The target is a type II toxin-antitoxin system RelE/ParE family toxin from Cyanophyceae.

Target sequence: MPTTLILFYQEKEGDAPVVDWLIELKAKNSQGFANRVGRIRQLHSSGHELRRPSGDYLQDGIYELRAKHRSVQYRIFYFFSGKDIAVLGHSIIKKTSAIPKKDIDLAIKRKKKFEQDPEQHTYRGQITDENSNNY

Starting nanobody, numbered sequentially along the chain: QLQLVESGGGLVQPGGSLRLSCEASGFTVSDAFMYWYRQAPGKQRELVAFISLSGSINYADSVKGRFTISRDNAKNTVYLQMNSLRPEDTAIYYCVTLYFRGGFGTFYWGKGTPVTVSS

Co-folded model of the target and the binder:
């Protein structure tokens, strides 16, 4: 069964927001990092079949990946490139019952940028050996 | 070792047609994501079309209905059929692959094939 391949959105070289967020978290909270990587692995294995409570469709091709660690709720927004790639475009700490419109709009904007030039907007640097080994 | 060789470019009149070919070696096209990009002189490159591992296809809005991407696995070749060509389609066209090795995707580019649409 083919798995869904994971890419990380890059705004420009040196600016990969979800990657930067994960690297910072790894340095500060290894269990929180492992929790969120575990959700990304679920997306890798399940793809379009990922269901509540782990994932849900929002709008305009944007999906949310849900994670919770020590009562803090996290959201990673992703979209598909074809059926075979999921691109992680934006992430937040969820503080209210609704996703702020600005965060949905940012995810949609990044999806459009990626679709116009996937190579420019794909993080291509090697995340540390730990990150590459975990995917 | 991995190679992409484009062919089929040339000079064509507006309203005409061309078929670009991209022959791959060192990997199987059905195991990779295959893209066509183009770049006109003095312009930023743009994605034209892609075909995924599963055969999912997407086009840029500027070429929808005029261009068709296809794949021939027996020949290890990807095609771009370009119909109703316009002067603004003038560019160097590049075959590009996203190939995954050990969990990492890497983009590889061909050398390109020039297309000129001019009377």
């Amino acid at each position: 069964m083919p798995t869904t391949l994971i890419l990380f959105y890059q705004e420009k070289e040196g600016d990969a927001p979800v990657v930067d967020w994960l690297i910072e978290l790894k340095a500060k909270n290894s269990q929180g990092f492992a929790n969120r990587v575990g959700r990304i692995r679920q997306l890798h294995s399940s793809g379009h079949e990922l269901r509540r409570p782990s994932g849900d469709y929002l709008q305009d091709g944007i999906y949310e990946l849900r994670a919770k660690h020590r009562s803090v709720q996290y959201r990673i927004f992703y979209f598909f490139s074809g059926k075979d790639i999921a691109v992680l475009g934006h992430s937040i700490i969820k503080k209210t019952s609704a996703i702020p419109k600005k965060d949905i709009d940012l995810a949609i904007k990044r999806k459009k940028k990626f679709e116009q030039d996937p190579e420019q907007h794909t993080y291509r640097g090697q995340i540390t050996d730990e990150n590459s080994n975990n995917y | 070792q991995l190679q992409l060789v484009e062919s089929g470019g040339g000079l064509v009149q507006p309203g005409g047609s061309l078929r670009l070919s991209c022959e791959a070696s060192g990997f199987t096209v059905s195991d990779a994501f295959m893209y066509w990009y183009r770049q006109a002189p003095g312009k930023q490159r743009e994605l034209v079309a892609f075909i995924s591992l599963s055969g999912s296809i997407n086009y840029a809005d500027s070429v929808k209905g005029r261009f068709t991407i296809s794949r021939d696995n027996a020949k290890n070749t990807v095609y771009l059929q370009m119909n109703s060509l316009r002067p603004e389609d003038t560019a160097i066209y590049y075959c590009v692959t996203l190939y995954f090795r050990g969990g990492f995707g890497t983009f590889y580019w061909g050398k390109g094939t020039p297309v000129t649409v001019s009377s």

All structures and effects on binding described here were computed, not measured.

## Variant 1: Tyr35Asn and Phe50Tyr

In the starting design, the first reference, binder Tyr35 in CDR1 rested on target Pro118, while Phe50 in CDR2 grazed target Ser81 and Gly82. With Tyr35Asn and Phe50Tyr together, predicted affinity fell. The variant could not be placed confidently on the target. Losing an aromatic ring against proline is a plausible cause, but the two replacements were not separated.

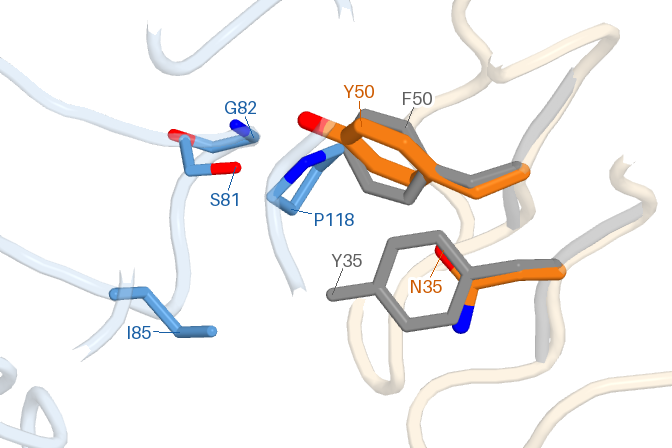
Tyr35Asn and Phe50Tyr laid onto the reference pose near target Ser81, Gly82, Ile85 and Pro118, with old side chains gray, new ones orange and target residues blue. Throughout, dashed lines are the polar contacts of just the one model drawn; the text follows the consensus of the predictions, so the two can differ.

## Variant 2: Leu53Ser

Leu53Ser changed a CDR2 residue whose backbone hydrogen-bonded to target Asp84. The variant was expected to be a weaker binder, and its pose was uncertain. Serine could make the same backbone bond, so that contact does not explain the loss.

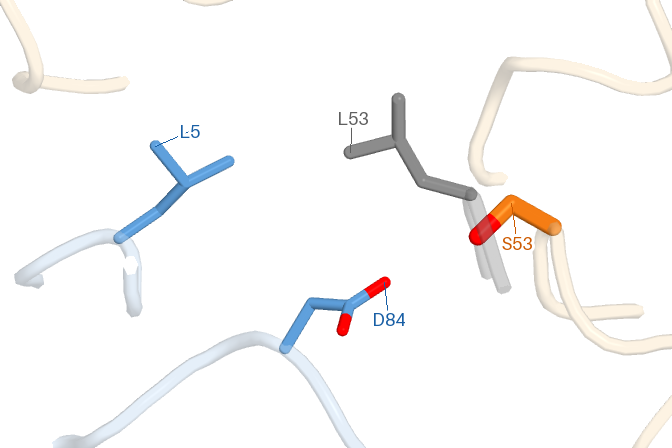
Leu53Ser beside target Leu5 and Asp84.

## Variant 3: Phe50Thr

Phe50Thr put a small polar side chain where the binder's ring had brushed target Ser81 and Gly82. Predicted affinity decreased. No reliable pose emerged, but the ring may have filled space or supported CDR2 more than its light contact suggested.

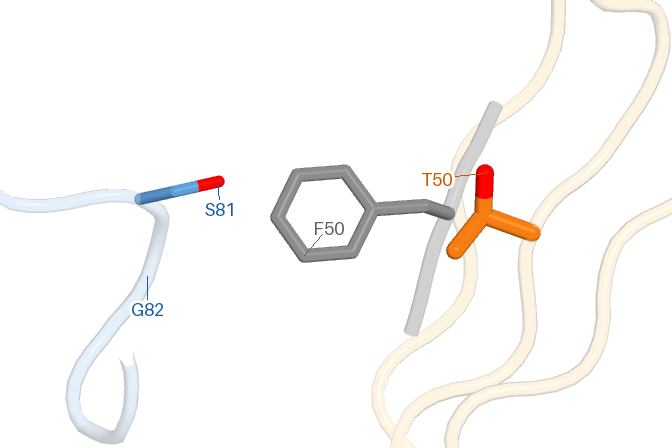
Phe50Thr with target Ser81 and Gly82.

## Variant 4: Phe50Tyr and Ser52Arg

Here Phe50Tyr, next to target Ser81 and Gly82, came with Ser52Arg, which replaced a CDR2 serine hydrogen-bonded to target Asp84. The pair was expected to reduce affinity and gave no dependable complex. Arginine can pair with aspartate, but it may have been too long for this spot; the added hydroxyl at position 50 could equally have been responsible.

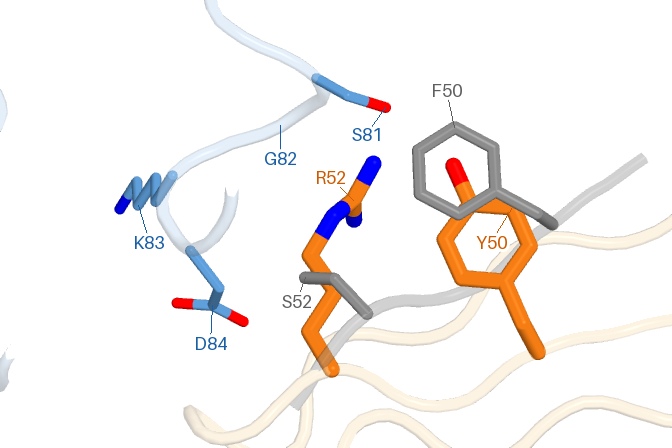
Ser52Arg and Phe50Tyr along target Ser81 to Asp84.

## Variant 5: Phe107Arg

Binder Phe107 in CDR3 lay against target Pro118, Glu119 and Thr122. On making Phe107Arg, predicted affinity fell, and the binder's placement became uncertain. Despite the nearby glutamate, this patch probably suits a flat, nonpolar ring better than a flexible positive side chain.

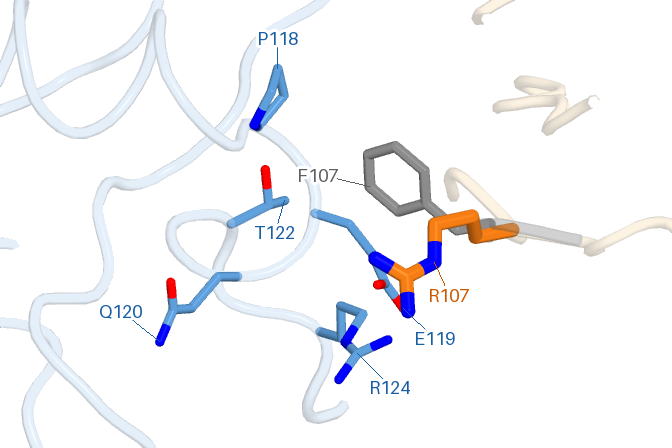
Phe107Arg laid onto the reference pose near target Pro118, Glu119, Thr122 and Arg124.

## Variant 6: Ser54Gly

Ser54Gly removed the side chain of a CDR2 serine that hydrogen-bonded to target Asp84 through both backbone and hydroxyl. The result was expected to be a weaker binder. Its contacts could not be read reliably, but glycine lacks the hydroxyl and may also have loosened the loop around the carboxylate.

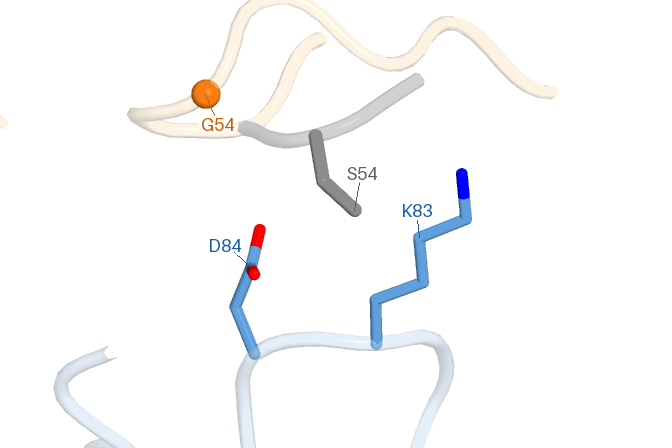
Ser54Gly beside target Lys83 and Asp84.

## Variant 7: Ser52Asn, Ser54Asn and Ser56Asn

Binder Ser52 and Ser54 hydrogen-bonded to target Asp84, and Ser56 sat against target Gly82. When all three became asparagine, predicted affinity decreased, with no convincing pose. Asparagine also donates hydrogen bonds, but its greater reach may have spoiled a close fit. No single replacement can be blamed.

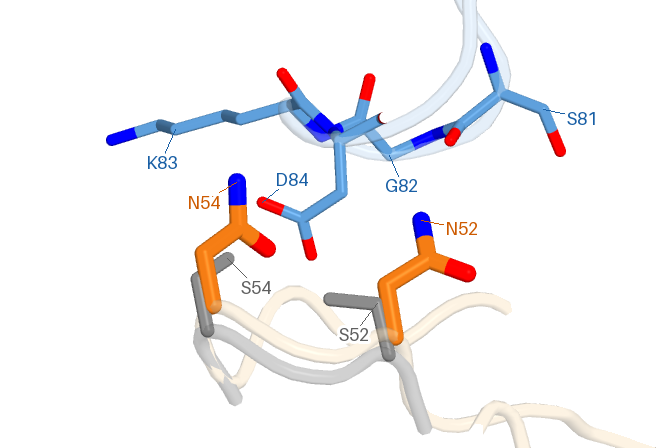
Ser52Asn and Ser54Asn laid onto the reference pose along target Ser81 to Asp84.

## Variant 8: Leu53His and Phe104Trp

Leu53His changed a binder residue with a backbone bond to target Asp84, and Phe104Trp enlarged a CDR3 ring lying on target Gln126. Together they were expected to reduce affinity. The modelled complex was too uncertain to show why, or which replacement mattered.

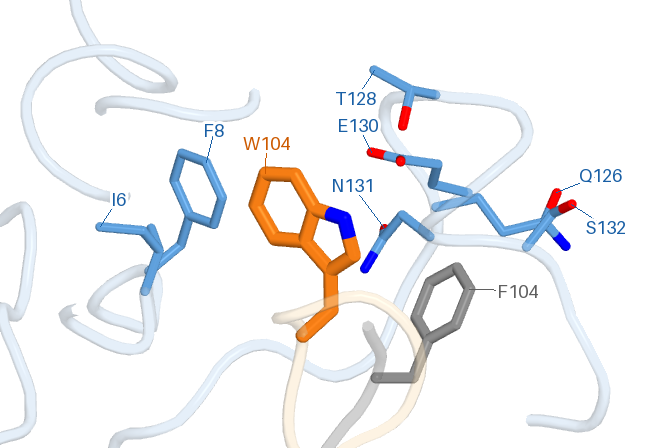
Phe104Trp with target residues including Ile6, Phe8, Gln126 and Thr128.

## Variant 9: Phe50Leu

Phe50Leu kept a hydrophobic side chain where the binder lightly touched target Ser81 and Gly82. Predicted affinity fell, and no trustworthy pose was found. Since both leucine and threonine did worse than phenylalanine, the ring's size or flat shape probably mattered beyond hydrophobicity alone.

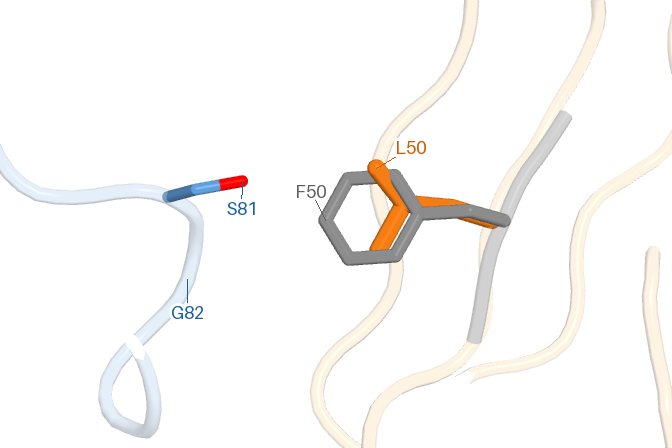
Phe50Leu with target Ser81 and Gly82.

## Variant 10: Ser56Asp, Arg101Glu and Phe104Thr

This variant, still built on the starting design, combined Ser56Asp in CDR2 with Arg101Glu and Phe104Thr in CDR3. Ser56 had touched target Gly82 and Phe104 target Gln126, while Arg101 had no steady partner. Predicted affinity rose, and the variant became the reference.

Asp56 lay against target Lys83 and hydrogen-bonded to its backbone, although this brought it near the like charge of target Asp84. Neither Glu101 nor Thr104 made lasting contact, and binder Leu53 lost its backbone bond to Asp84. The new bond to Lys83 may have outweighed those costs, but the gain belongs to the three replacements as a set.

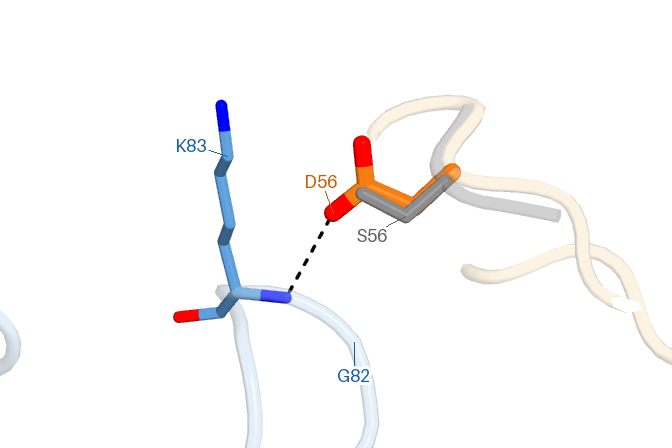
Ser56Asp beside target Gly82 and Lys83.

## Variant 11: Phe33Thr, Tyr35Trp and Phe50Asn

In the new reference, binder Phe33 covered target Leu5, Asp84 and Ile85, Tyr35 met target Pro118, and Phe50 met target Gly82. With Phe33Thr, Tyr35Trp and Phe50Asn, predicted affinity fell steeply. The binder had no well-defined placement. Removing two rings and enlarging a third probably disrupted its aromatic face, though their separate contributions are unknown.

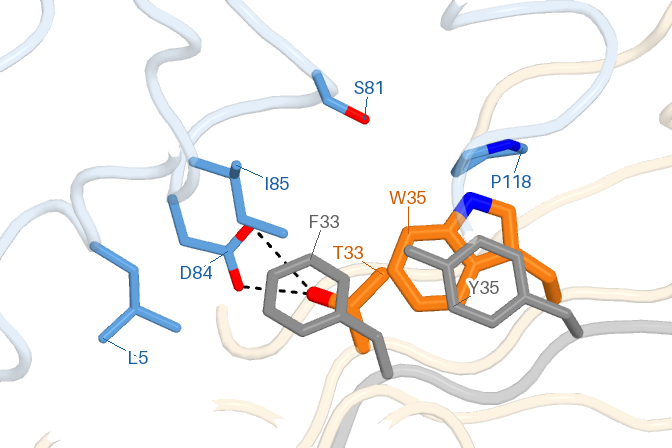
Phe33Thr and Tyr35Trp among target Leu5, Ser81, Asp84, Ile85 and Pro118.

## Variant 12: Leu53Phe, Asp56Arg and Gly105Leu

Binder Leu53 leaned on target Asp84, Asp56 bonded to the backbone of target Lys83, and Gly105 in CDR3 just reached target Arg124. The variant carrying Leu53Phe, Asp56Arg and Gly105Leu was expected to be a much weaker binder, and its pose was unreliable. Arginine removed the like charge near Asp84, but its side chain cannot accept a hydrogen bond as aspartate does. Added bulk at 53 or 105 may also have hurt.

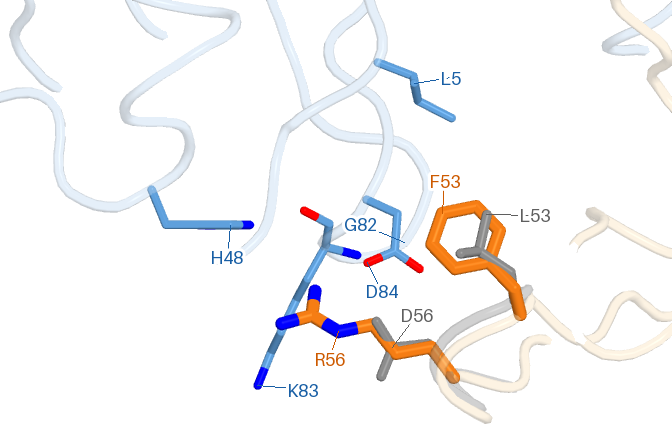
Asp56Arg and Leu53Phe laid onto the reference pose near target Leu5, His48, Gly82, Lys83 and Asp84.

## Variant 13: Leu53Tyr

Leu53Tyr alone exchanged the binder leucine resting on target Asp84 for an aromatic residue. Predicted affinity decreased sharply, leaving no credible pose to inspect. A rigid ring may fit poorly here, consistent with the histidine and phenylalanine variants, although the loss with serine suggests that a smaller side chain was no remedy.

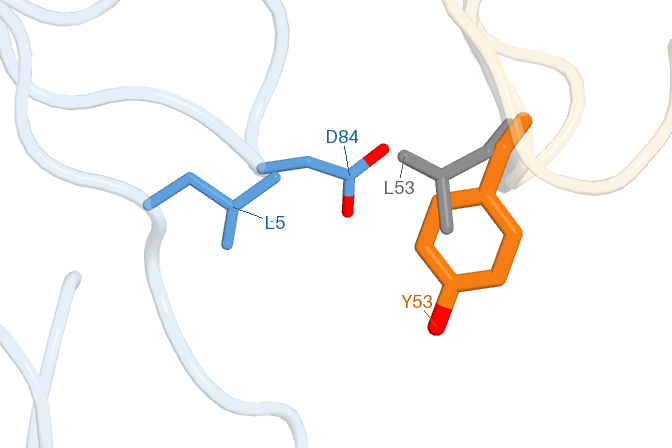
Leu53Tyr laid onto the reference pose beside target Leu5 and Asp84.

## Variant 14: Phe100Gln

Binder Phe100 in CDR3 lay across Leu5 and Leu7 on a target strand. Phe100Gln was expected to enhance affinity greatly, and it was carried forward in a new reference.

Gln100 touched only Leu5, while binder Leu98 gained contact with target Leu5 and binder Asp56 with target Gly82. The slimmer side chain may have let both loops settle closer, even though a ring on two leucines looked chemically well matched. These modest contact changes do not fully explain so large a gain.

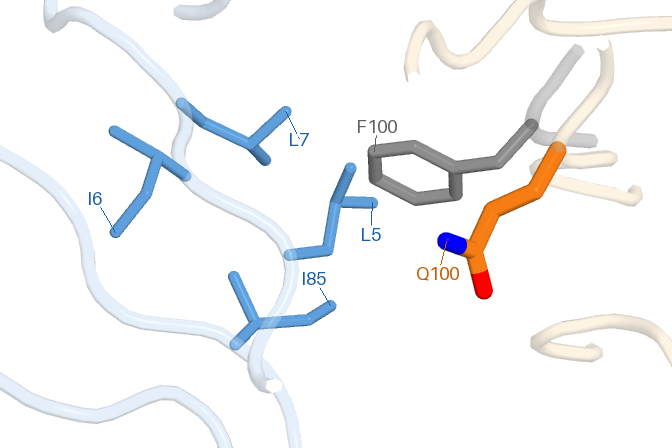
Phe100Gln with target Leu5, Ile6, Leu7 and Ile85.

## Variant 15: Leu53Arg and Gly105Pro

By now binder Leu53 only skimmed target Asp84, and Gly105 had no persistent contact. With Leu53Arg and Gly105Pro, predicted affinity increased, and both joined the reference.

Arg53 hydrogen-bonded to the backbone of target Thr3, and its own backbone regained the bond to Asp84. Pro105 nestled against target Leu7, Thr122 and Arg124. Arginine's length and flexibility probably offered a reach that the other residues tried at 53 lacked, while proline added nonpolar surface and may have stiffened CDR3. Either or both could account for the gain.

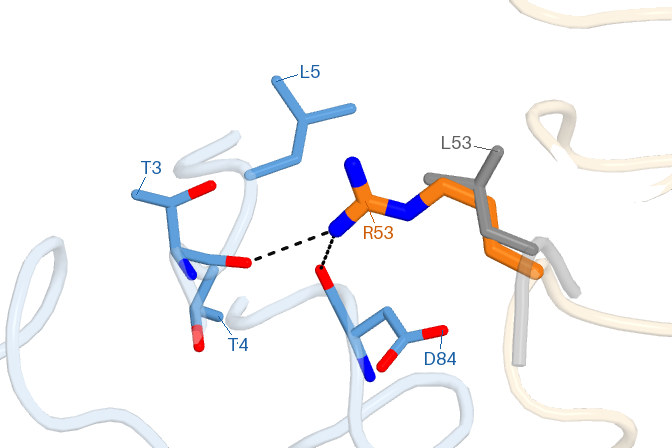
Leu53Arg near target Thr3, Thr4, Leu5 and Asp84.

## Variant 16: Ile57Thr

Ile57Thr replaced a CDR2 residue that had no steady contact with the target. Predicted affinity was essentially unchanged, and the reference kept isoleucine. Threonine made no regular contact either, so the position probably contributed little to the interface.

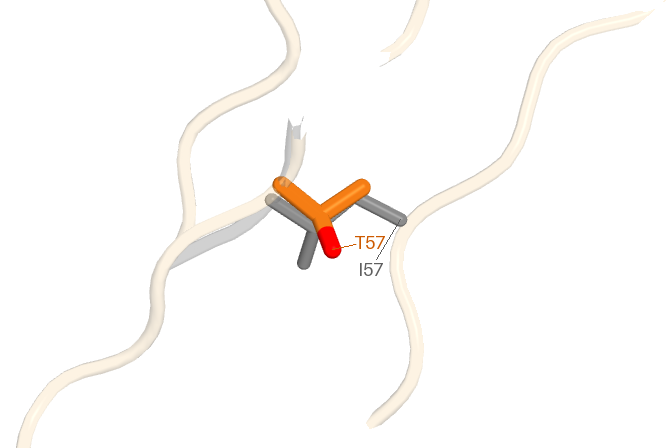
Ile57Thr, with no target residue close enough to be drawn.

## The final design

The best design was variant 15, which carried Leu53Arg, Ser56Asp, Phe100Gln, Arg101Glu, Phe104Thr and Gly105Pro. Its interface was predicted with confidence, and it was expected to be a far stronger binder than the starting nanobody.

Final sequence: QLQLVESGGGLVQPGGSLRLSCEASGFTVSDAFMYWYRQAPGKQRELVAFISRSGDINYADSVKGRFTISRDNAKNTVYLQMNSLRPEDTAIYYCVTLYQEGGTPTFYWGKGTPVTVSS

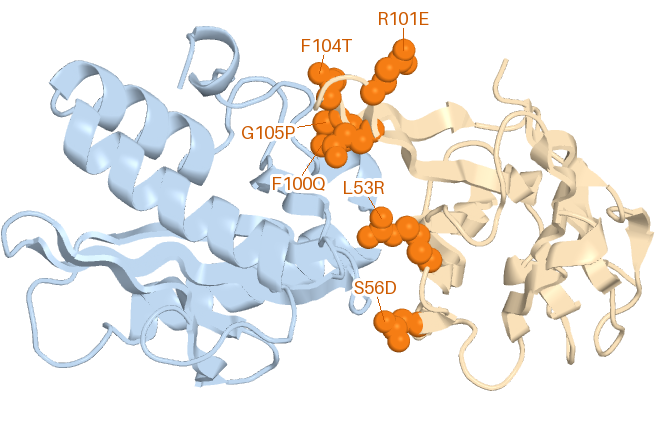
The whole final complex, with the target pale blue, the binder pale orange and side chains that differ from the start as orange spheres.

## What this target wants from a binder

Around target Ser81 to Ile85, the predictions favored close hydrogen bonding flanked by aromatic rings. Binder Ser54 and the backbone of residue 53 held target Asp84, Asp56 engaged the backbone of target Lys83, and the long Arg53 side chain reached target Thr3. Binder Phe33 covered target Leu5, Asp84 and Ile85, and Phe50 lay on target Ser81.

Along target Leu5 and Leu7, they favored moderate bulk in CDR3: leucine at 98, glutamine over phenylalanine at 100, and proline at 105, though proline was tested only alongside Arg53.

At target Gln116 to Thr122, the favored design kept its original side chains. Binder Tyr35, Leu47, Phe107 and Trp109 packed around target Pro118 and Glu119. In the framework, Tyr37 hydrogen-bonded to target Asp117 and the Glu119 backbone, Arg45 formed salt bridges with both acids, and Leu47 made a backbone bond with target Gln116. These framework positions were never varied, so their importance is inferred from contacts alone.

The predictions argued against threonine or leucine at binder position 50, serine or tyrosine at 53, glycine at 54 and arginine at 107. Combinations that changed Phe33 or Tyr35, or enlarged Ser52, also lowered predicted affinity. A nearby acid on the target was not in itself a good reason to add arginine.